Mutating a nanobody against a TfoX N-terminal domain-containing protein

Target, a TfoX N-terminal domain-containing protein from Micrococcales (possibly one domain of it): MKLAPEDPRADLVGVLHDLARGVGSEGDVEVGTMFRSPGLRVGGTILAFLGFDGELIVKLPHARGQELIAAGEAAPVTMGTRTMKEWFELPSGDTPDQAYQAWLPLVREALAFVRGS

Starting nanobody: EVQLVESGGGVVQPGRSLRLSCAASGFILSSYYMSWVRQAPGKGLEWIGDINPGGTTKYNPSLKSLVTISRDDSTNTLYLQMNSLRAEDTAIYYCAKGSSDDPGFFELWGKGTLVTVSS

This is the structural model for those sequences.
């Protein structure tokens, strides 16, 4: 996935590549495209993608996402009057390293969720 | 093998109408909640509406007078009719497959079709 050079999310594409290597171990998680944004997928199924402000929107079981929201670690994804039940926003922090460390465990959970579904 | 493909987007003048299509393959479209969602430039996703397996539709209240969702079970195709289009309706329009019984689950998304409303 190529972003325009001036896109403020350009540094986070590298984080997605690092996440794909960190969670897939055998190369089965890939960086791809969803909603014209870079994301992570396995076997054509989207695990996560970058939102406009650099948050990672990740697929998780509803109950797990609610726990993260209650802990202040995630936000719901809303689409006007509809809230998505299995997609949640994770903040990136201030640096790519912070993003990687915050996102890695949850991307692992997303991978397990998608494979078990 | 399971996929959704939107079509029918393009450039239209304000005040005009447009019908979008979403062809489903690999599953029976009428067994699930099916939704239309859009994303305007620089904005987040906005839910337009859905149709349940029984054929009942629900719409975003801000759009309900402008849109109609329907489906054709014989061609496994979902439709979005949009009327009285405005510049703010410029967006990428996506269809999405949900679960059989809960409209808040979005399990599969199409690649989207671009609608540009411009004079």
């Amino acid at each position: 996935m190529k972003l325009a050079p001036e896109d403020p999310r350009a540094d986070l594409v590298g984080v997605l590549h690092d996440l794909a290597r960190g969670v897939g171990s055998e190369g089965d998680v890939e960086v791809g495209t969803m909603f014209r944004s870079p994301g992570l997928r396995v076997g054509g199924t989207i695990l996560a993608f970058l939102g406009f402000d650099g948050e990672l929107i990740v697929k998780l079981p509803h109950a797990r996402g609610q726990e993260l929201i209650a802990a202040g670690e995630a936000a719901p994804v809303t689409m006007g009057t509809r809230t998505m039940k299995e997609w949640f926003e994770l903040p990136s922090g201030d640096t790519p390293d912070q993003a990687y460390q915050a996102w890695l465990p949850l991307v692992r959970e997303a991978l397990a969720f998608v494979r078990g579904s | 093998e399971v996929q959704l493909v939107e079509s029918g987007g393009g450039v239209v003048q304000p005040g005009r109408s447009l019908r979008l299509s979403c062809a489903a393959s690999g599953f029976i479209l009428s067994s699930y909640y099916m939704s239309w969602v859009r994303q305007a430039p620089g904005k987040g996703l906005e839910w337009i509406g859905d149709i349940n397996p029984g054929g009942t539709t629900k719409y975003n209240p801000s759009l309900k007078s402008l849109v109609t969702i329907s489906r054709d079970d014989s061609t496994n195709t979902l439709y979005l009719q949009m009327n009285s289009l405005r510049a703010e309706d410029t967006a990428i329009y996506y269809c999405a497959k949900g679960s059989s019984d809960d409209p808040g689950f979005f399990e599969l998304w199409g690649k989207g079709t671009l609608v540009t409303v411009s004079s």

The site centres on target residues Met79 to Trp87, where methionines lie beside the positively charged Arg82 and Lys85, and extends to target Met34, Phe35 and Arg36. The nanobody meets it with CDR3, Asp50 of CDR2 and several framework side chains. Numbering is sequential along each chain and follows no antibody scheme.

Nothing here is measured in a lab: the structures and outcomes are all computed. Each round mutates the working design, meaning the best nanobody so far.

1. Asp50 in the nanobody's CDR2 forms a salt bridge with target Arg82. Does D50E compromise recognition of the target?

Prediction: No, modelled recognition is essentially unaffected, and Asp50 stays. Glu50 keeps the salt bridge, which suggests that either length of acid fits. The backbone hydrogen bond from nanobody Phe106 to target Trp87 disappears at no evident cost.

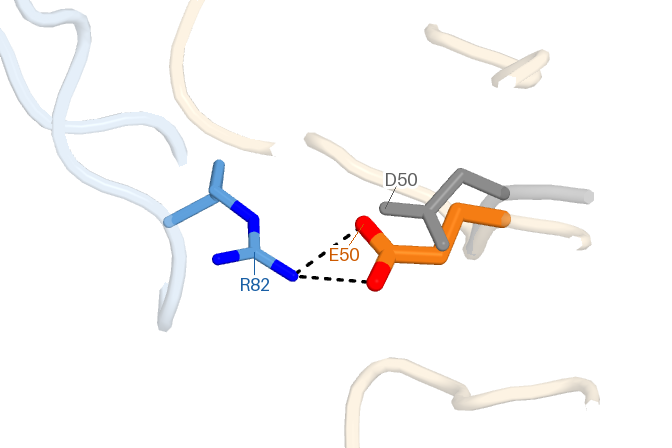
D50E beside target Arg82, with the old side chain in gray, the new one in orange and the target residue in blue. Dashes in these pictures mark polar contacts in a single prediction; the text counts only contacts that most of the models share.

2. Asp102 in CDR3 rests against target Lys85 and pairs with its charge. Would D102N tighten or loosen the grip on the target?

Prediction: Loosen it, by a wide computed margin. The variant cannot be placed reliably on the target. Asparagine has nearly the shape of aspartate but is neutral, so the missing charge is the likely cause.

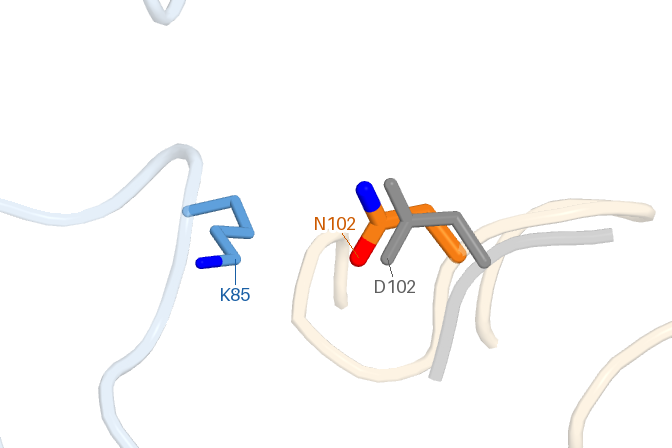
D102N with target Lys85.

3. D102G removes that same Lys85-facing side chain altogether. Is this variant a poorer binder of the target than the working design?

Prediction: Yes, it is expected to be a poorer binder, and its position on the target is uncertain. Glycine cannot form the salt bridge either, which probably accounts for the decline. The contacts do not explain why it costs less than asparagine.

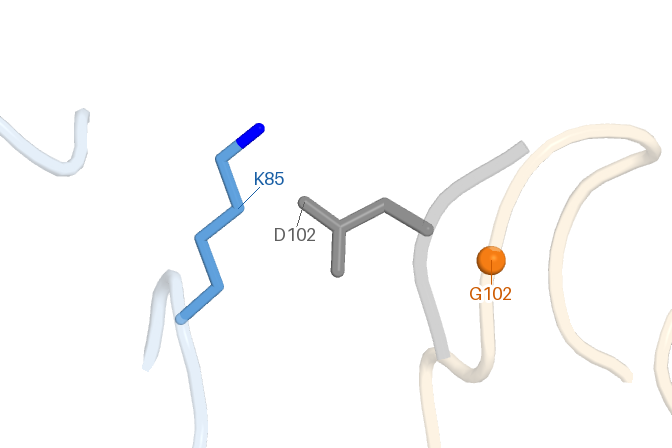
D102G with target Lys85.

4. In CDR3, Gly104 makes a backbone-to-backbone hydrogen bond with target Lys85, and Phe105 lies against target Lys85 and Glu86. Leu29 in CDR1 has no lasting contact. Is binding better after L29I+G104N+F105V, or not?

Prediction: Better, yes, as modelled, and all three mutations enter the working design. Asn104 keeps the backbone bond, Val105 touches only target Lys85, and Ile29 still has no lasting contact. Nanobody Pro103 gains a backbone hydrogen bond to target Arg82. Meanwhile Gln39 leaves target Phe52, Phe106 loses its bond to target Trp87, and Asp102 keeps only its salt bridge. These mixed changes offer no clear explanation, and no single mutation can take the credit.

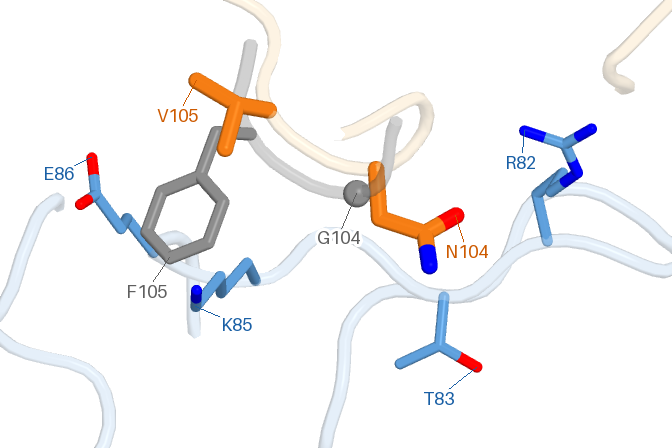
G104N+F105V among target Arg82, Thr83, Lys85 and Glu86.

5. Nanobody Asp50 still pairs with target Arg82. Does D50S compromise recognition of the target?

Prediction: Yes, predicted recognition is compromised. Ser50 hardly reaches the arginine, and nanobody Pro103 stops packing against it, although Gln39 returns to target Phe52. In this design, a small neutral residue seems to leave the arginine poorly held.

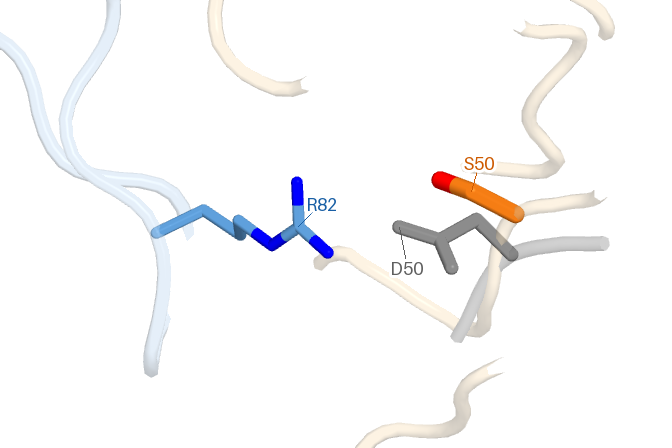
D50S with target Arg82.

6. In CDR3, Asp102 forms a salt bridge with target Lys85, Pro103 touches and hydrogen-bonds to target Arg82, and Asn104 pairs backbones with that lysine. Would D102G+P103E+N104T tighten or loosen the grip?

Prediction: Loosen it greatly, according to the computation, with no dependable complex to inspect. Losing Asp102 probably contributes, as in round 3, and replacing proline may make the loop floppier, but the effects cannot be separated.

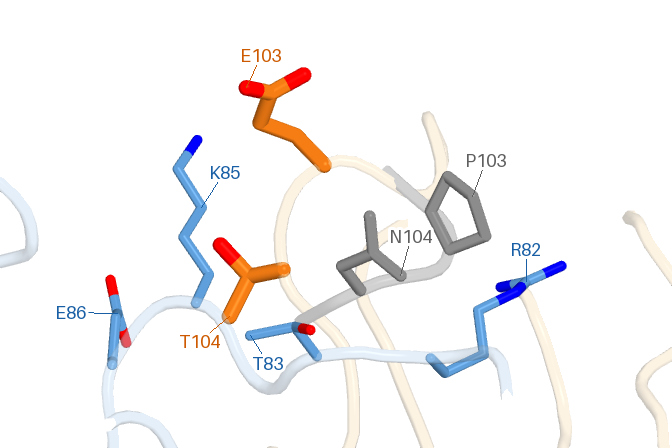
P103E+N104T laid onto the earlier design's pose, with target Arg82, Thr83, Lys85 and Glu86.

7. Nanobody Asp102 now meets target Lys85 through the salt bridge alone. Is the D102N variant a poorer binder than the working design?

Prediction: Yes, a far poorer binder is predicted, and its placement is unresolved. The same result in two versions of CDR3 strengthens the inference that this position needs its negative charge.

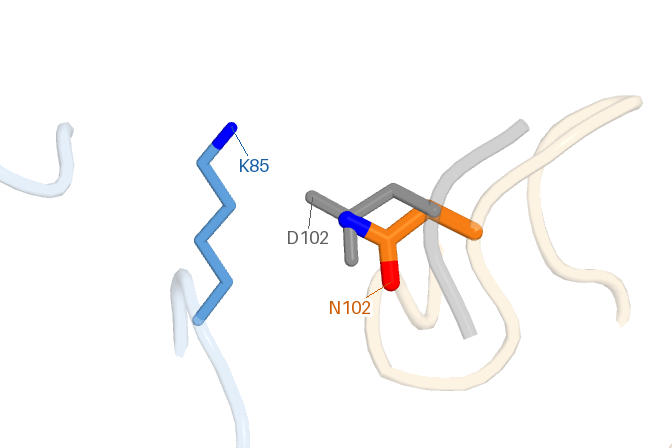
D102N beside target Lys85.

8. Nanobody Asp50 and Pro103 both engage target Arg82, while Val105 leans on target Lys85. Is binding better after D50G+P103N+V105Y, or not?

Prediction: Not better. Computed binding is much worse, and no trustworthy arrangement emerges. Changing two of the arginine's partners at once may be responsible, though this round cannot judge any of the three mutations individually.

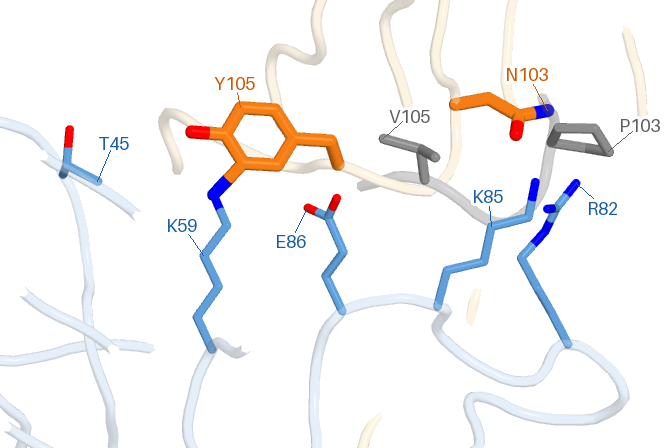
P103N+V105Y with target Thr45, Lys59, Arg82, Lys85 and Glu86.

9. Val105 in CDR3 touches target Lys85, right beside the backbone bond made by nanobody Asn104. Does V105P compromise recognition of the target?

Prediction: Yes, modelled recognition is severely compromised, leaving no reliable contacts to read. Proline restricts the backbone and lacks an amide hydrogen, so it may distort the stretch of CDR3 that pairs with the target.

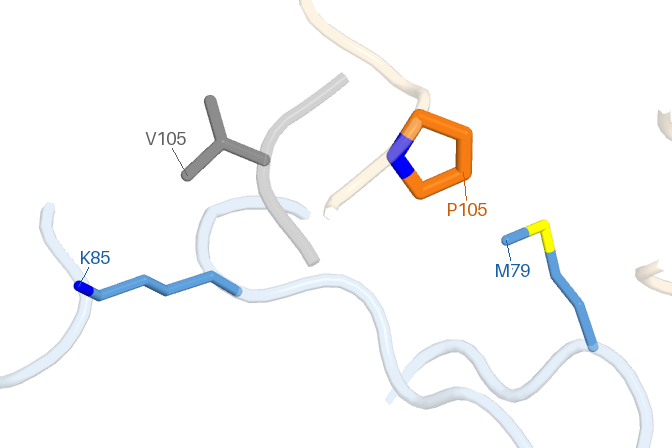
V105P laid onto the earlier design's pose, with target Met79 and Lys85.

10. V105W puts a two-ring side chain where valine meets target Lys85. Would it tighten or loosen the grip?

Prediction: Loosen it, and the expected loss is large. Trp105 reaches target His62, Lys85 and Glu86, nanobody Asp102 and Asn104 settle against that lysine, and Phe106 regains its bond to target Trp87. Framework Trp47 loses its backbone bond with target Met79. The contacts do not explain so large a drop, though tryptophan may be too bulky to fit without strain.

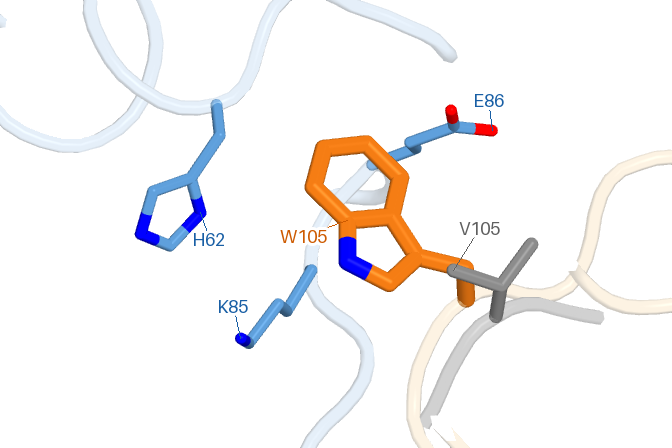
V105W with target His62, Lys85 and Glu86.

11. Nanobody Asp50 and Pro103 hold target Arg82, and Asn104 bonds to the backbone of target Lys85. Is the D50W+P103E+N104W variant a poorer binder than the working design?

Prediction: Yes, it is computed to be a much poorer binder, with no well-defined position on the target. Two bulky additions and the loss of proline could disrupt the fit around the arginine, but the share of each is unknown.

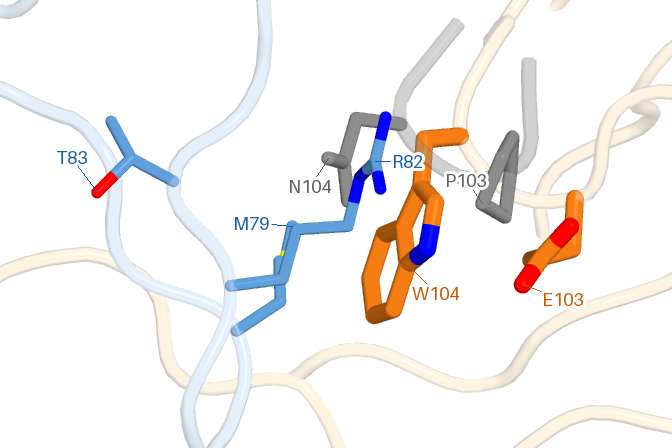
P103E+N104W near target Met79, Arg82 and Thr83.

12. Nanobody Val105 has target Lys85 as its only partner. Is binding better after V105Y, or not?

Prediction: Better, yes, in the modelled complex, and Tyr105 joins the working design. It lies against target Lys85 and Glu86. Nanobody Asn104 gains a hydrogen bond to target Arg82, and Gln39 touches target Phe35 and bonds to its backbone. In exchange, Pro103 lets go of the arginine and Trp47 loses its backbone bond with target Met79. A single flat ring may cover the two long target side chains better than valine, without tryptophan's bulk. This also suggests that round 8 suffers from its other mutations or their combination.

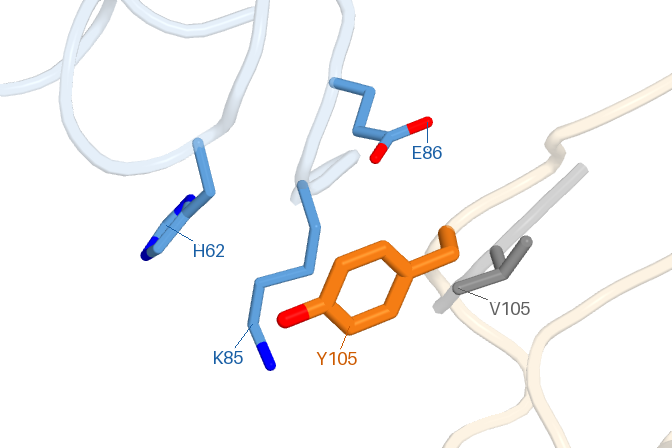
V105Y with target His62, Lys85 and Glu86.

13. Phe106 in CDR3 nestles against target Met79 and Met84 and, in this design, makes a backbone hydrogen bond to target Trp87. Does F106L compromise recognition of the target?

Prediction: Yes, predicted recognition falls sharply. Leu106 keeps only target Met79, and a new contact between nanobody Asn104 and target Thr83 does not compensate. Methionines pack well against aromatic rings, so being hydrophobic is probably not enough here.

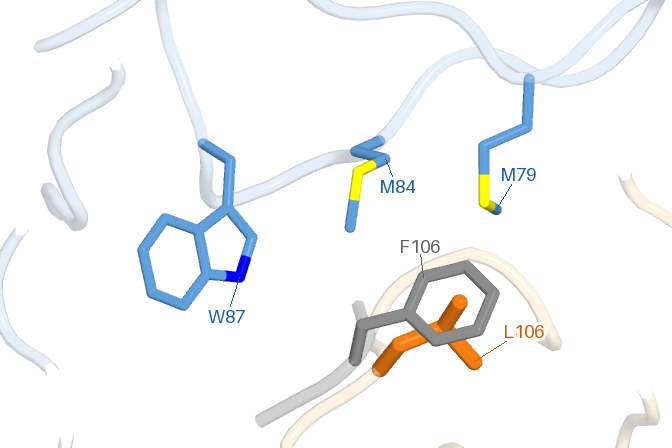
F106L with target Met79, Met84 and Trp87.

14. Nanobody Asp50 retains its salt bridge with target Arg82. Would D50W tighten or loosen the grip?

Prediction: Neither, likely: computed binding is about the same, and Asp50 stays. Trp50 only grazes the arginine, nanobody Lys58 now sits near that like charge, and Trp109 loses touch with target Met84. The contrast with serine in round 5 may arise because nanobody Asn104 now hydrogen-bonds to the arginine, making Asp50 less necessary. Both the substitute and the surrounding design differ, however, so this is uncertain.

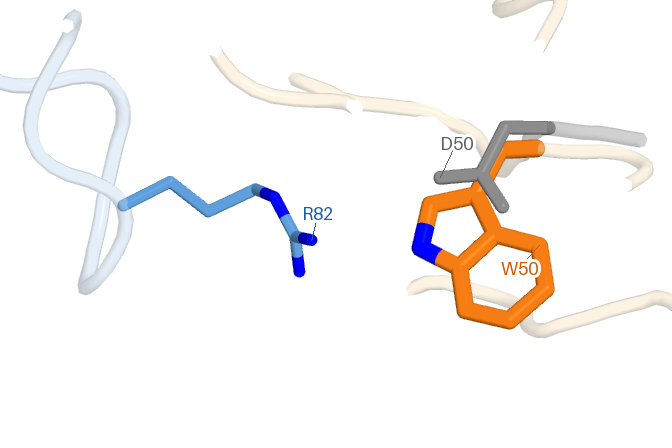
D50W with target Arg82.

15. Tyr105 in CDR3 covers target Lys85 and Glu86. Is the Y105G variant a poorer binder than the working design?

Prediction: Yes, a far poorer binder is expected. Gly105 loses both contacts and merely brushes target Trp87. Removing the ring takes away packing surface and probably loosens the loop as well.

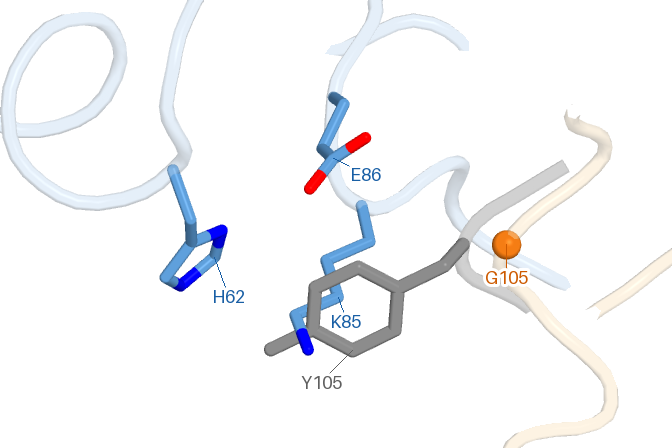
Y105G with target His62, Lys85 and Glu86.

16. Pro53 in CDR2 and Gly98 in CDR3 make no persistent target contact, whereas Tyr105 rests on target Lys85 and Glu86. Is binding better after P53Y+G98L+Y105F, or not?

Prediction: Not better. Predicted binding is far worse, and the complex is poorly defined. The starting nanobody accommodates Phe105, so suspicion falls on replacing the proline and glycine, which may shape their loops. A role for the tyrosine hydroxyl cannot be excluded.

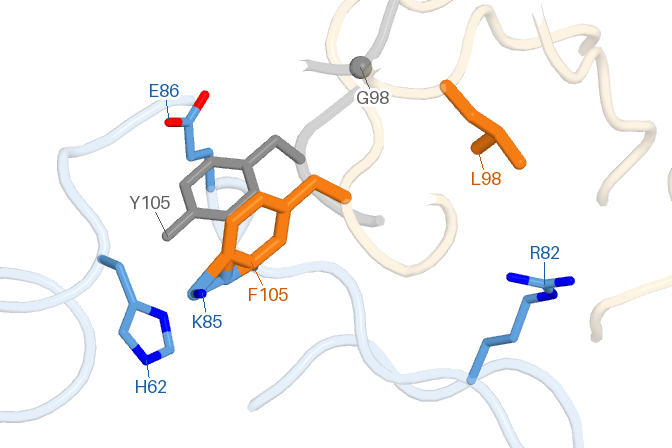
G98L+Y105F with target His62, Arg82, Lys85 and Glu86.

17. F106T puts a small polar side chain where the nanobody's phenylalanine meets target Met79 and Met84. Does it compromise recognition?

Prediction: Yes, computed recognition is compromised. Thr106 leaves both methionines and makes only glancing contact with target Lys59, Glu86 and Trp87. The missing ring is again the likely cause, though the contacts do not show why threonine costs less than leucine.

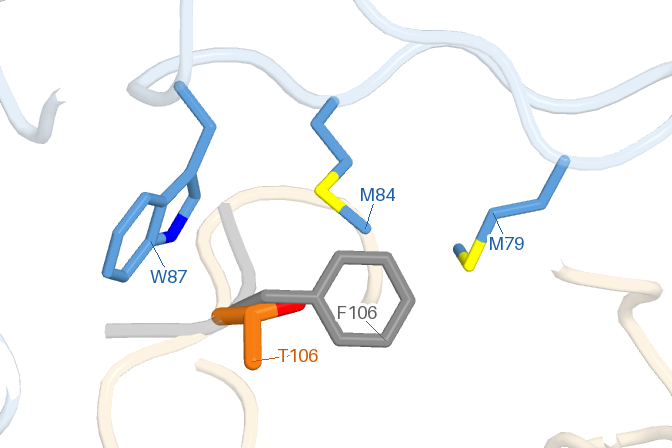
F106T with target Met79, Met84 and Trp87.

18. Asn104 in CDR3 hydrogen-bonds to target Arg82 and pairs backbones with target Lys85. Would N104D tighten or loosen the grip?

Prediction: Tighten it, as modelled, and Asp104 enters the working design. It keeps the backbone bond while lying against the arginine and forming a salt bridge with it. Since the shape hardly changes, the gain probably comes from the added negative charge.

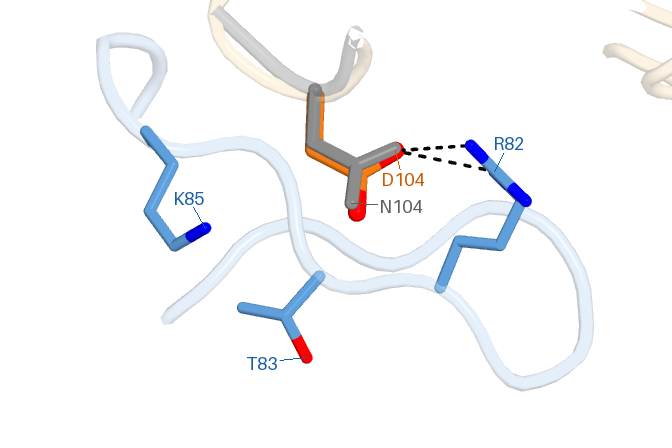
N104D with target Arg82, Thr83 and Lys85.

19. In CDR3, Asp102 pairs with target Lys85, and Phe106 contacts target Met79, Met84 and Trp87. Neighbouring Glu107 makes a backbone hydrogen bond to target Lys59 and sits near the like-charged target Glu86. Is the D102L+F106Y+E107K variant a poorer binder than the working design?

Prediction: Yes, it is predicted to be much poorer, with no credible placement. Lys107 might ease the repulsion, but any benefit is outweighed. Earlier rounds point to the loss of Asp102, although the other two mutations may also contribute.

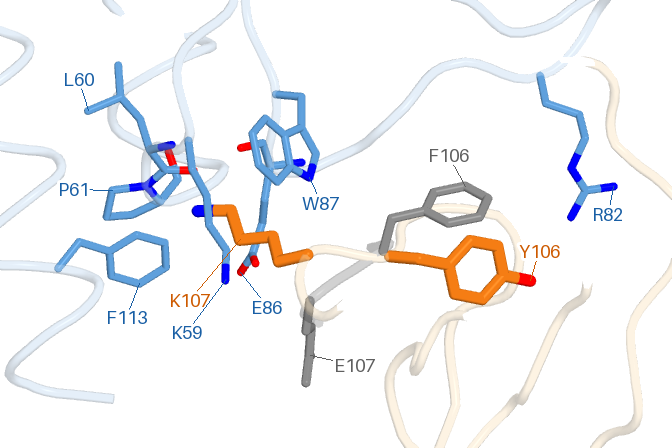
F106Y+E107K laid onto the earlier design's pose, with target Lys59, Leu60, Pro61, Arg82, Glu86, Trp87 and Phe113.

The best design overall comes from round 18 and differs from the start by L29I+G104D+F105Y. Its interface is modelled with confidence, and its predicted binding is far better than the starting nanobody's.

Final nanobody: EVQLVESGGGVVQPGRSLRLSCAASGFIISSYYMSWVRQAPGKGLEWIGDINPGGTTKYNPSLKSLVTISRDDSTNTLYLQMNSLRAEDTAIYYCAKGSSDDPDYFELWGKGTLVTVSS

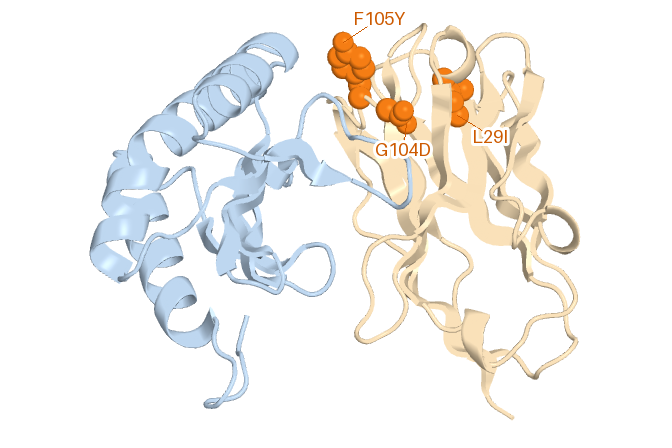
The final complex, with the target in pale blue, the nanobody in pale orange and the side chains that differ from the start as orange spheres.

Against this target, the predictions favor acids facing its basic residues and aromatic rings alongside them. In CDR3, that means Asp102 for target Lys85, Asp104 for target Arg82, Tyr105 across target Lys85 and Glu86, and Phe106 against target Met79 and Met84. Nanobody Asp50 gives the arginine a second acid but is more negotiable: glutamate and tryptophan are each tolerated in the design where they are tried, while serine is not. Framework Val37, Leu45, Trp47, Tyr94 and Trp109 supply hydrophobic packing around target Met34, Phe35, Met79 and Met84, though no round tests them.

The predictions disfavor removing the charge at nanobody position 102, placing glycine, proline or tryptophan at 105, and trading the ring at 106 for leucine or threonine. They also suggest caution with nanobody Pro53, Gly98 and Pro103, whose replacements appear only in combinations, all with much weaker predicted binding.